Substitutions in a nanobody directed at an Activator of Hsp90 ATPase homologue domain

A site that mixes aromatic, aliphatic and charged side chains requires a binder to cover nonpolar surface while leaving polar groups either paired or in water. This was the problem posed by the target, an Activator of Hsp90 ATPase homologue 1/2-like C-terminal domain-containing protein. All structures and binding outcomes described here were computational predictions, and none was measured.

Target sequence: MATEITIGATVNAPVEVVWEYWTGPEHITQWNSASPDWHTTKAENDLRAGGKFLSRMEAKDGSFGFDFGGVYDEVIPNKLISYTLGDGRKAKITFTDEDEETQITTVFDAENQNSIEMQKSGWQAILDNFKKYTEAN

Starting nanobody (VHH) sequence: QVQLQESGGGLVQAGGSLRLSCAASGSVSIINGLGWYRQAPGKEREFVAAIDNDGSTVYRDSVKGRFTISRDNAKNTVYLQMNSLKPEDTAVYYCAAFVVADGFIYRYWGQGTQVTVSS

Co-folded model of the target and the binder:
Amino acid sequence: MATEITIGATVNAPVEVVWEYWTGPEHITQWNSASPDWHTTKAENDLRAGGKFLSRMEAKDGSFGFDFGGVYDEVIPNKLISYTLGDGRKAKITFTDEDEETQITTVFDAENQNSIEMQKSGWQAILDNFKKYTEAN
Amino acid sequence: QVQLQESGGGLVQAGGSLRLSCAASGSVSIINGLGWYRQAPGKEREFVAAIDNDGSTVYRDSVKGRFTISRDNAKNTVYLQMNSLKPEDTAVYYCAAFVVADGFIYRYWGQGTQVTVSS
């Protein structure tokens, strides 16, 4: 049984704005990195059950790059996204409308090669970047 | 976890050559790329060369044409052939492993090997 990791953030924006910024490829390239050493140079997002998403991530020093992607399992506009990663682990993102704020909760399956704290920290850092990006625009 | 051990450093005269080796151990199947960085006294660690799992290579401009990165997948070892060495190449050379997880990258480091190029 896989260990689940939960992260969250409260975003000071209406859920429709949060959804647009979460799902739009032009926005994804702006927030989808865990640290300032890396950036997302391209994003593709077929936002539907069975659709695929893909982001190209590259080191700013030019040393390395990779593609990150998965397949959506469920998409409920302004409420829920779930997907399956290439290794079979699942993630579920819930968007809760709190009037002029949105609570984002992500639950994902941990992998067994890196520590729980490293994984949680990485996923939370990306979510924090999303919050910062969304609140600034 | 990934462990990296460098070897092959030493003292060499300008114009000479050295070959660095870095053996990876531990969870080596998760490594997505290997590379070399260097750090001279009082300076920040800087990128030198990298090679990904497909064999594609990238070099810092100042070493291009003089340094060659290669790997032996059977031995989980990366090499840096350094030719036409200059005193400014003097540094501690660090092996790095790039591990991709869930849309972010971990960088594991070796302990370093000293390269000293005398004029």

Residues were numbered sequentially along each chain, not by an antibody scheme. In the starting model, the binder's third complementarity-determining region (CDR3) made most of the contacts, including those to target W38, F64, F66, M118 and W123. CDR1 reached target F64 and Q113, and the framework met target D61 and S63. Each mutant was made from, and compared with, the best design so far. All substitutions were in the binder.

(1) V28T+A101I altered CDR1 residue V28, which had no lasting target contact, and CDR3 residue A101, which only grazed target E111 and N114. The calculation favored this mutant, and both substitutions were carried forward. I101 packed against target N114 and M118, while T28 remained unengaged. Added nonpolar contact at position 101 was a plausible cause, although neither substitution was tested alone.

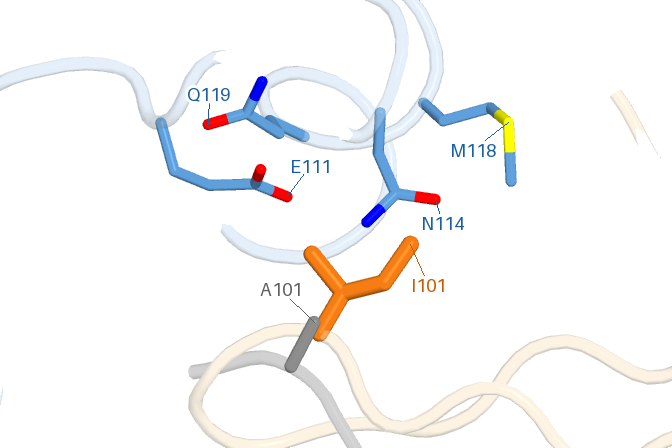
A101I is shown with target E111, N114, M118 and Q119, with the old side chain gray, the new one orange and target residues blue. Here and below, any dashes link polar atoms that lie close in one sampled model; a bond that most other predictions lack is treated as absent in the text.

(2) N32Y+D102N+R107I replaced binder N32 in CDR1, which lay against target F64, and both charged residues of the CDR3 loop. D102 had contacted target F68, hydrogen-bonded to W123 and formed a salt bridge with R89, while R107 had paired with target D37. The combination was predicted to diminish binding greatly. The mutant could not be placed reliably on the target, so its contacts offered no explanation.

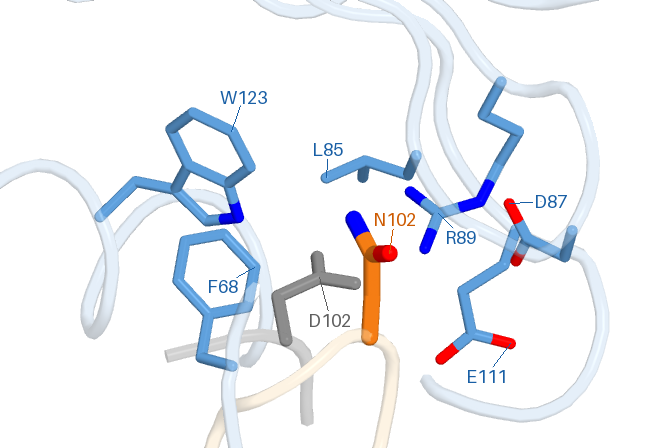
D102N is overlaid on the earlier design's pose, near target F68, R89 and W123.

(3) D102G+G103P+Y106V lay within CDR3. D102 had engaged target F68, R89 and W123, G103 had skimmed target M57, F66, F68 and I126, and Y106 had rested on target M118. The modelled interface improved, and this mutant became the best design so far. P103 settled against target F68, W123 and I126, V106 retained M118, and G102 made little contact. The salt bridge to R89 was therefore dispensable in this combination. Flexible glycine beside rigid proline may have shaped a turn suited to the hydrophobic patch.

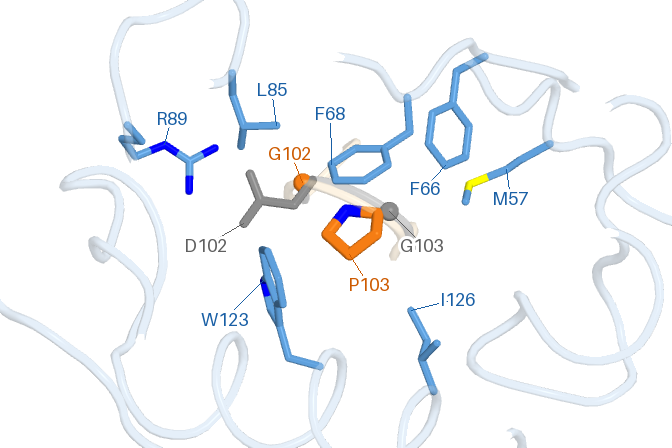
D102G and G103P are shown with target F68, R89, W123 and I126.

(4) In F98L+P103M+Y108M, three CDR3 residues changed. F98 had contacted target S63 and F64, P103 had occupied the hydrophobic patch, and Y108 had brushed target N114 and M118. This mutant was expected to be a much weaker binder. L98 met target W38 and F64, M103 kept proline's partners, and M108 stayed peripheral. Loss of an aromatic ring or of proline's backbone restraint could have contributed, but the effects were not separable.

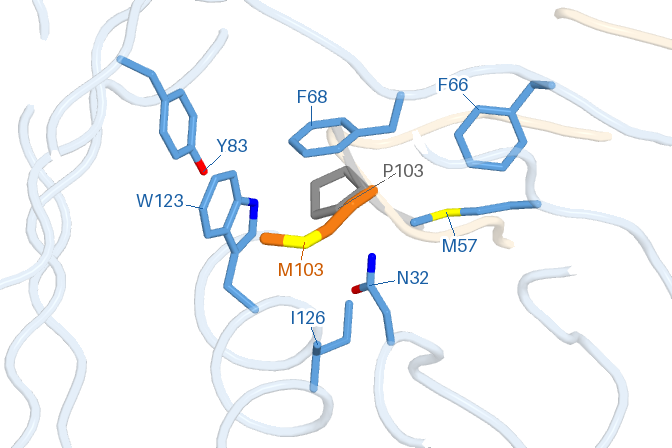
P103M is shown among target M57, F68, W123 and I126.

(5) P103V+R107I replaced the proline lying against target F68, W123 and I126 and the arginine that now formed salt bridges with target D37 and D61. The modelled interface deteriorated sharply. V103 reached the same patch, but I107 had no persistent partner, and binder F98 and F104 lost target S63 and A34, respectively. An altered turn, the missing charge or both may have displaced the loop.

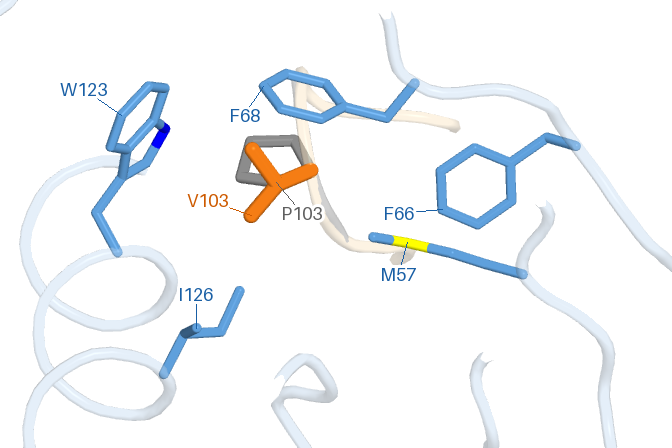
P103V appears beside target F66, F68, W123 and I126.

(6) P103W+I105F changed the same proline together with CDR3 residue I105, which had touched target W38, F64 and F66. The pair was strongly disfavored by the calculation. W103 kept proline's partners and added target W22, W31, N32 and M57, while F105 added target A59. Broader contact was thus no guarantee of improvement, perhaps because the bulky rings strained the fit.

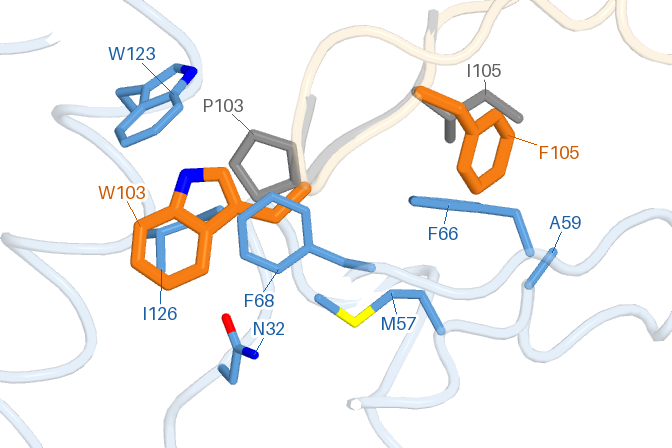
P103W and I105F are shown with target N32, M57, A59, F66, F68 and W123.

(7) F98L alone replaced the ring at the base of CDR3 that lay against target S63 and F64. It was predicted to diminish binding. L98 retained only F64, and binder R107 lost its salt bridge to target D61. A flat phenyl ring probably supported this target loop better than the smaller, branched leucine did.

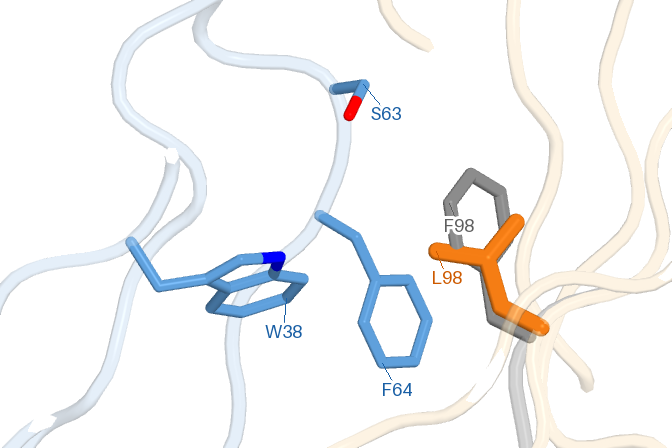
F98L is shown with target W38, S63 and F64.

(8) G33L+I105M altered CDR1 residue G33, which had scarcely reached target F64, and I105, which had contacted target W38, F64 and F66. The modelled interface deteriorated. L33 packed against F64, whereas M105 kept W38 and F64 but lost F66. Crowding at the former glycine or a poorer fit of the flexible methionine could have been responsible.

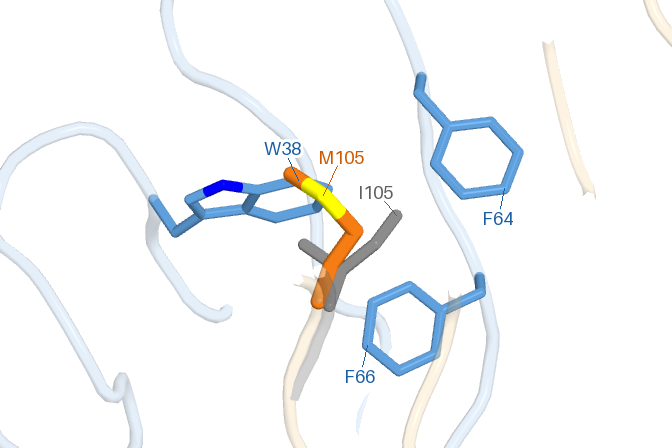
I105M appears with target W38, F64 and F66.

(9) V100M lengthened a CDR3 side chain that rested on target F66. The mutant was expected to be a weaker binder. M100 touched both F64 and F66, but binder N32 lost target F64, and binder F104 lost target Q119 and W123. The longer chain apparently gained its contact at the expense of packing elsewhere.

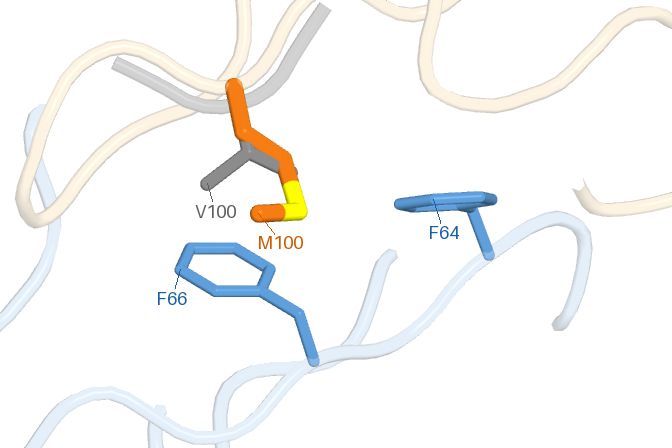
V100M is shown beside target F64 and F66.

(10) F98L+V100M+P103D replaced F98, which had met target S63 and F64, V100, which had met target F66, and P103 in the hydrophobic patch. The calculation disfavored this mutant by a wide margin. L98 contacted target W38 and F64, and M100 kept F66. D103 hydrogen-bonded to target N32 but lay among nonpolar M57, F68 and I126. The first two substitutions had each been unfavorable alone, and burying a carboxylate may have added to the cost.

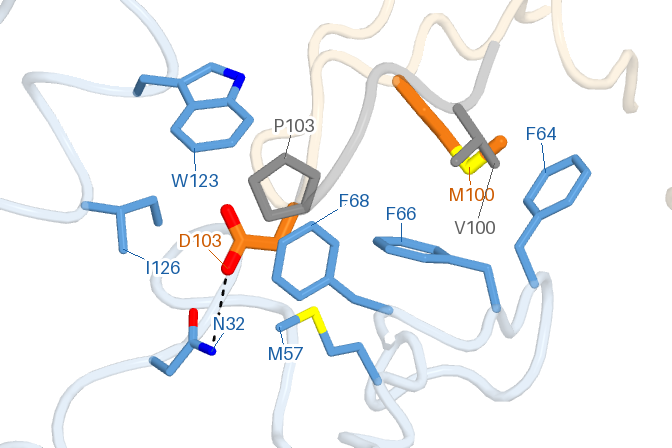
P103D and V100M are shown with target N32, M57, F66, F68 and I126.

(11) F104R exchanged a CDR3 ring that lay against target A34 and the helical residues Q119, G122 and W123. A large loss of binding was predicted. R104 retained only A34 and G122. Because glycine has no side chain, the helix at G122 probably offered a flat surface that suited a phenyl ring better than a flexible, charged group.

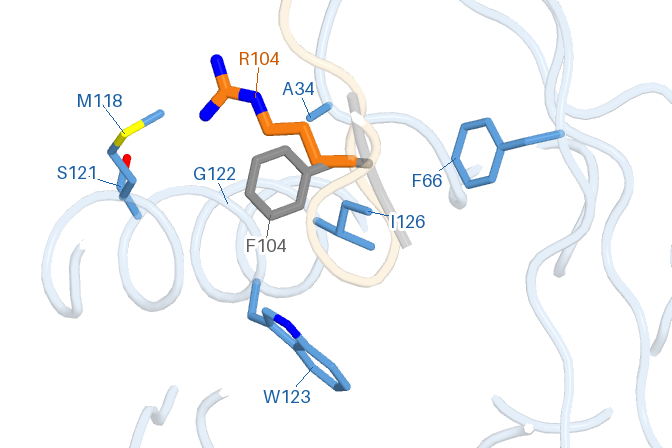
F104R appears with target A34, M118, G122 and W123.

(12) Y108F removed the hydroxyl from a residue in marginal contact with target N114 and M118. Predicted binding was essentially unchanged, and the substitution was not retained. F108 only grazed M118, while binder S29 gained a hydrogen bond to target Q113. The hydroxyl seemed to contribute little at this edge of the interface.

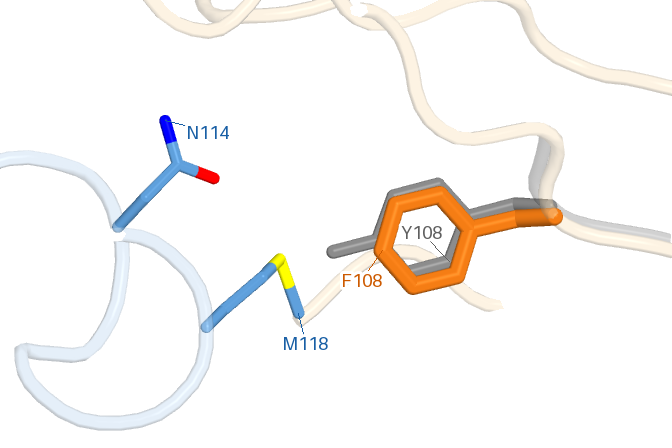
Y108F is shown near target N114 and M118.

(13) G102M+F104M replaced G102, which had lightly touched target F66, F68 and R89, and F104, which had covered target A34, Q119, G122 and W123. The modelled interface deteriorated severely. M102 contacted target F68 and made a backbone hydrogen bond to W123, whereas M104 met only target M118 and G122. As with F104R, losing the ring was a likely cost, although replacing glycine could also have disturbed the turn.

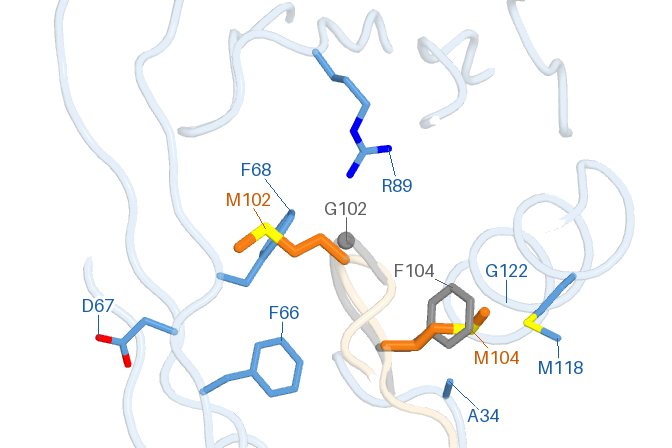
F104M and G102M are shown with target A34, F68, R89, M118 and G122.

(14) R107L removed the positive charge paired with target D37 and D61. The calculation was indifferent to the change, and arginine was kept. L107 made no stable contact, and binder Y37 lost its hydrogen bond to target D61. The salt bridges may have repaid little more than the cost of shedding water. This suggested that the accompanying substitutions mattered more in mutants 2 and 5, although those carried isoleucine here.

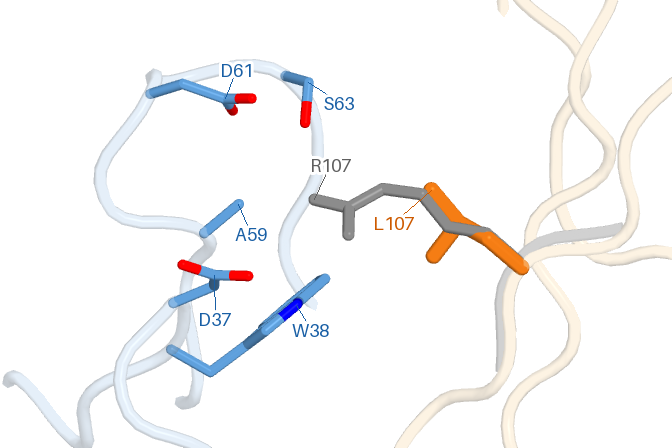
R107L appears with target D37, W38, D61 and S63.

(15) N32L+I101K+R107V changed binder N32, which had touched target F64, I101, which had touched target N114 and M118, and R107, the partner of target D37 and D61. The mutant was expected to bind far more weakly. L32 kept F64, V107 was disengaged, and K101 retained both partners while hydrogen-bonding to N114. Since R107L had been tolerated, a charge beside M118 or the loss of the binder's asparagine seemed a likelier cause than the broken salt bridges.

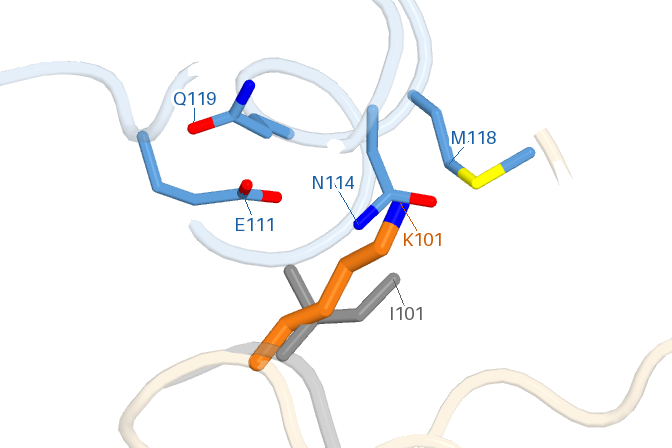
I101K is shown with target E111, N114, M118 and Q119.

(16) I105A shortened the side chain lying against target W38, F64 and F66. It was predicted to boost binding and was carried forward. A105 still contacted W38 and F66, and binder V100 gained target F64, although binder F104 and V106 lost target W123 and M118, respectively. These contacts did not clearly explain the gain, but a methyl group may have let the loop settle more easily against the aromatic cluster.

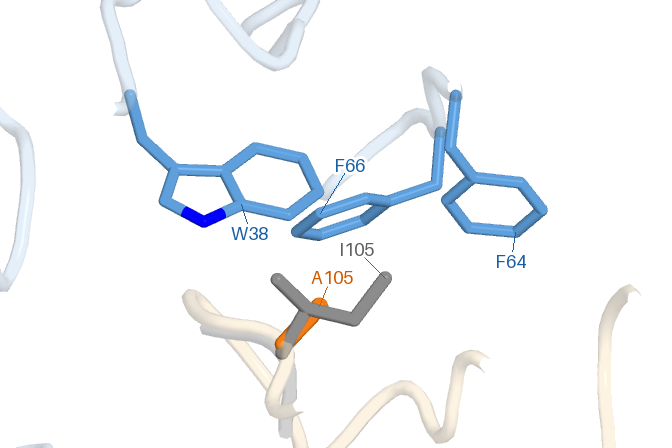
I105A is shown among target W38, F64 and F66.

The best design overall was mutant 16, which carried V28T+A101I+D102G+G103P+I105A+Y106V. Its interface was modelled with confidence, and it was expected to be a much stronger binder than the starting nanobody.

Final sequence: QVQLQESGGGLVQAGGSLRLSCAASGSTSIINGLGWYRQAPGKEREFVAAIDNDGSTVYRDSVKGRFTISRDNAKNTVYLQMNSLKPEDTAVYYCAAFVVIGPFAVRYWGQGTQVTVSS

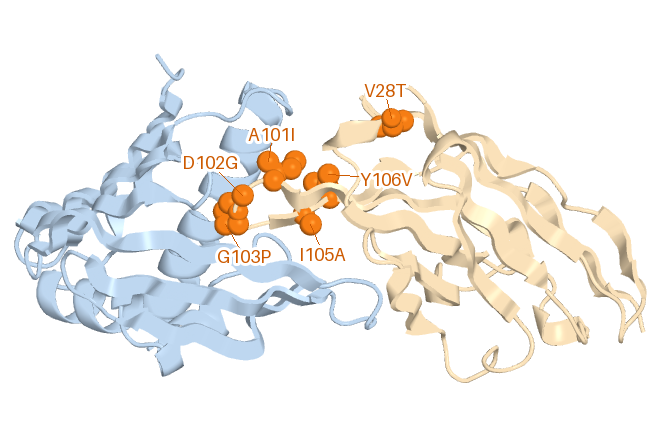
The whole final complex is shown with the target pale blue, the binder pale orange and side chains that differ from the start as orange spheres.

Overall, the predictions favored a compact, largely nonpolar CDR3. Single substitutions supported phenylalanine at binder position 104 against the helix at target G122, phenylalanine at 98 against target S63 and F64, valine at 100 against target F64 and F66, and alanine at 105 against target W38 and F66. Isoleucine at 101 beside target M118, and glycine and proline at 102 and 103 beside target F68, W123 and I126, were supported only in combinations. Binder I30, N32, Y37, F47 and V58 supplied the surrounding contacts, whereas the R107 salt bridges and the Y108 hydroxyl appeared dispensable. The calculations disfavored losing either phenyl ring, lengthening position 100 to methionine, and every mutant that replaced P103 or introduced a charge at 101, 103 or 104. At this site they favored close nonpolar fit over added bulk.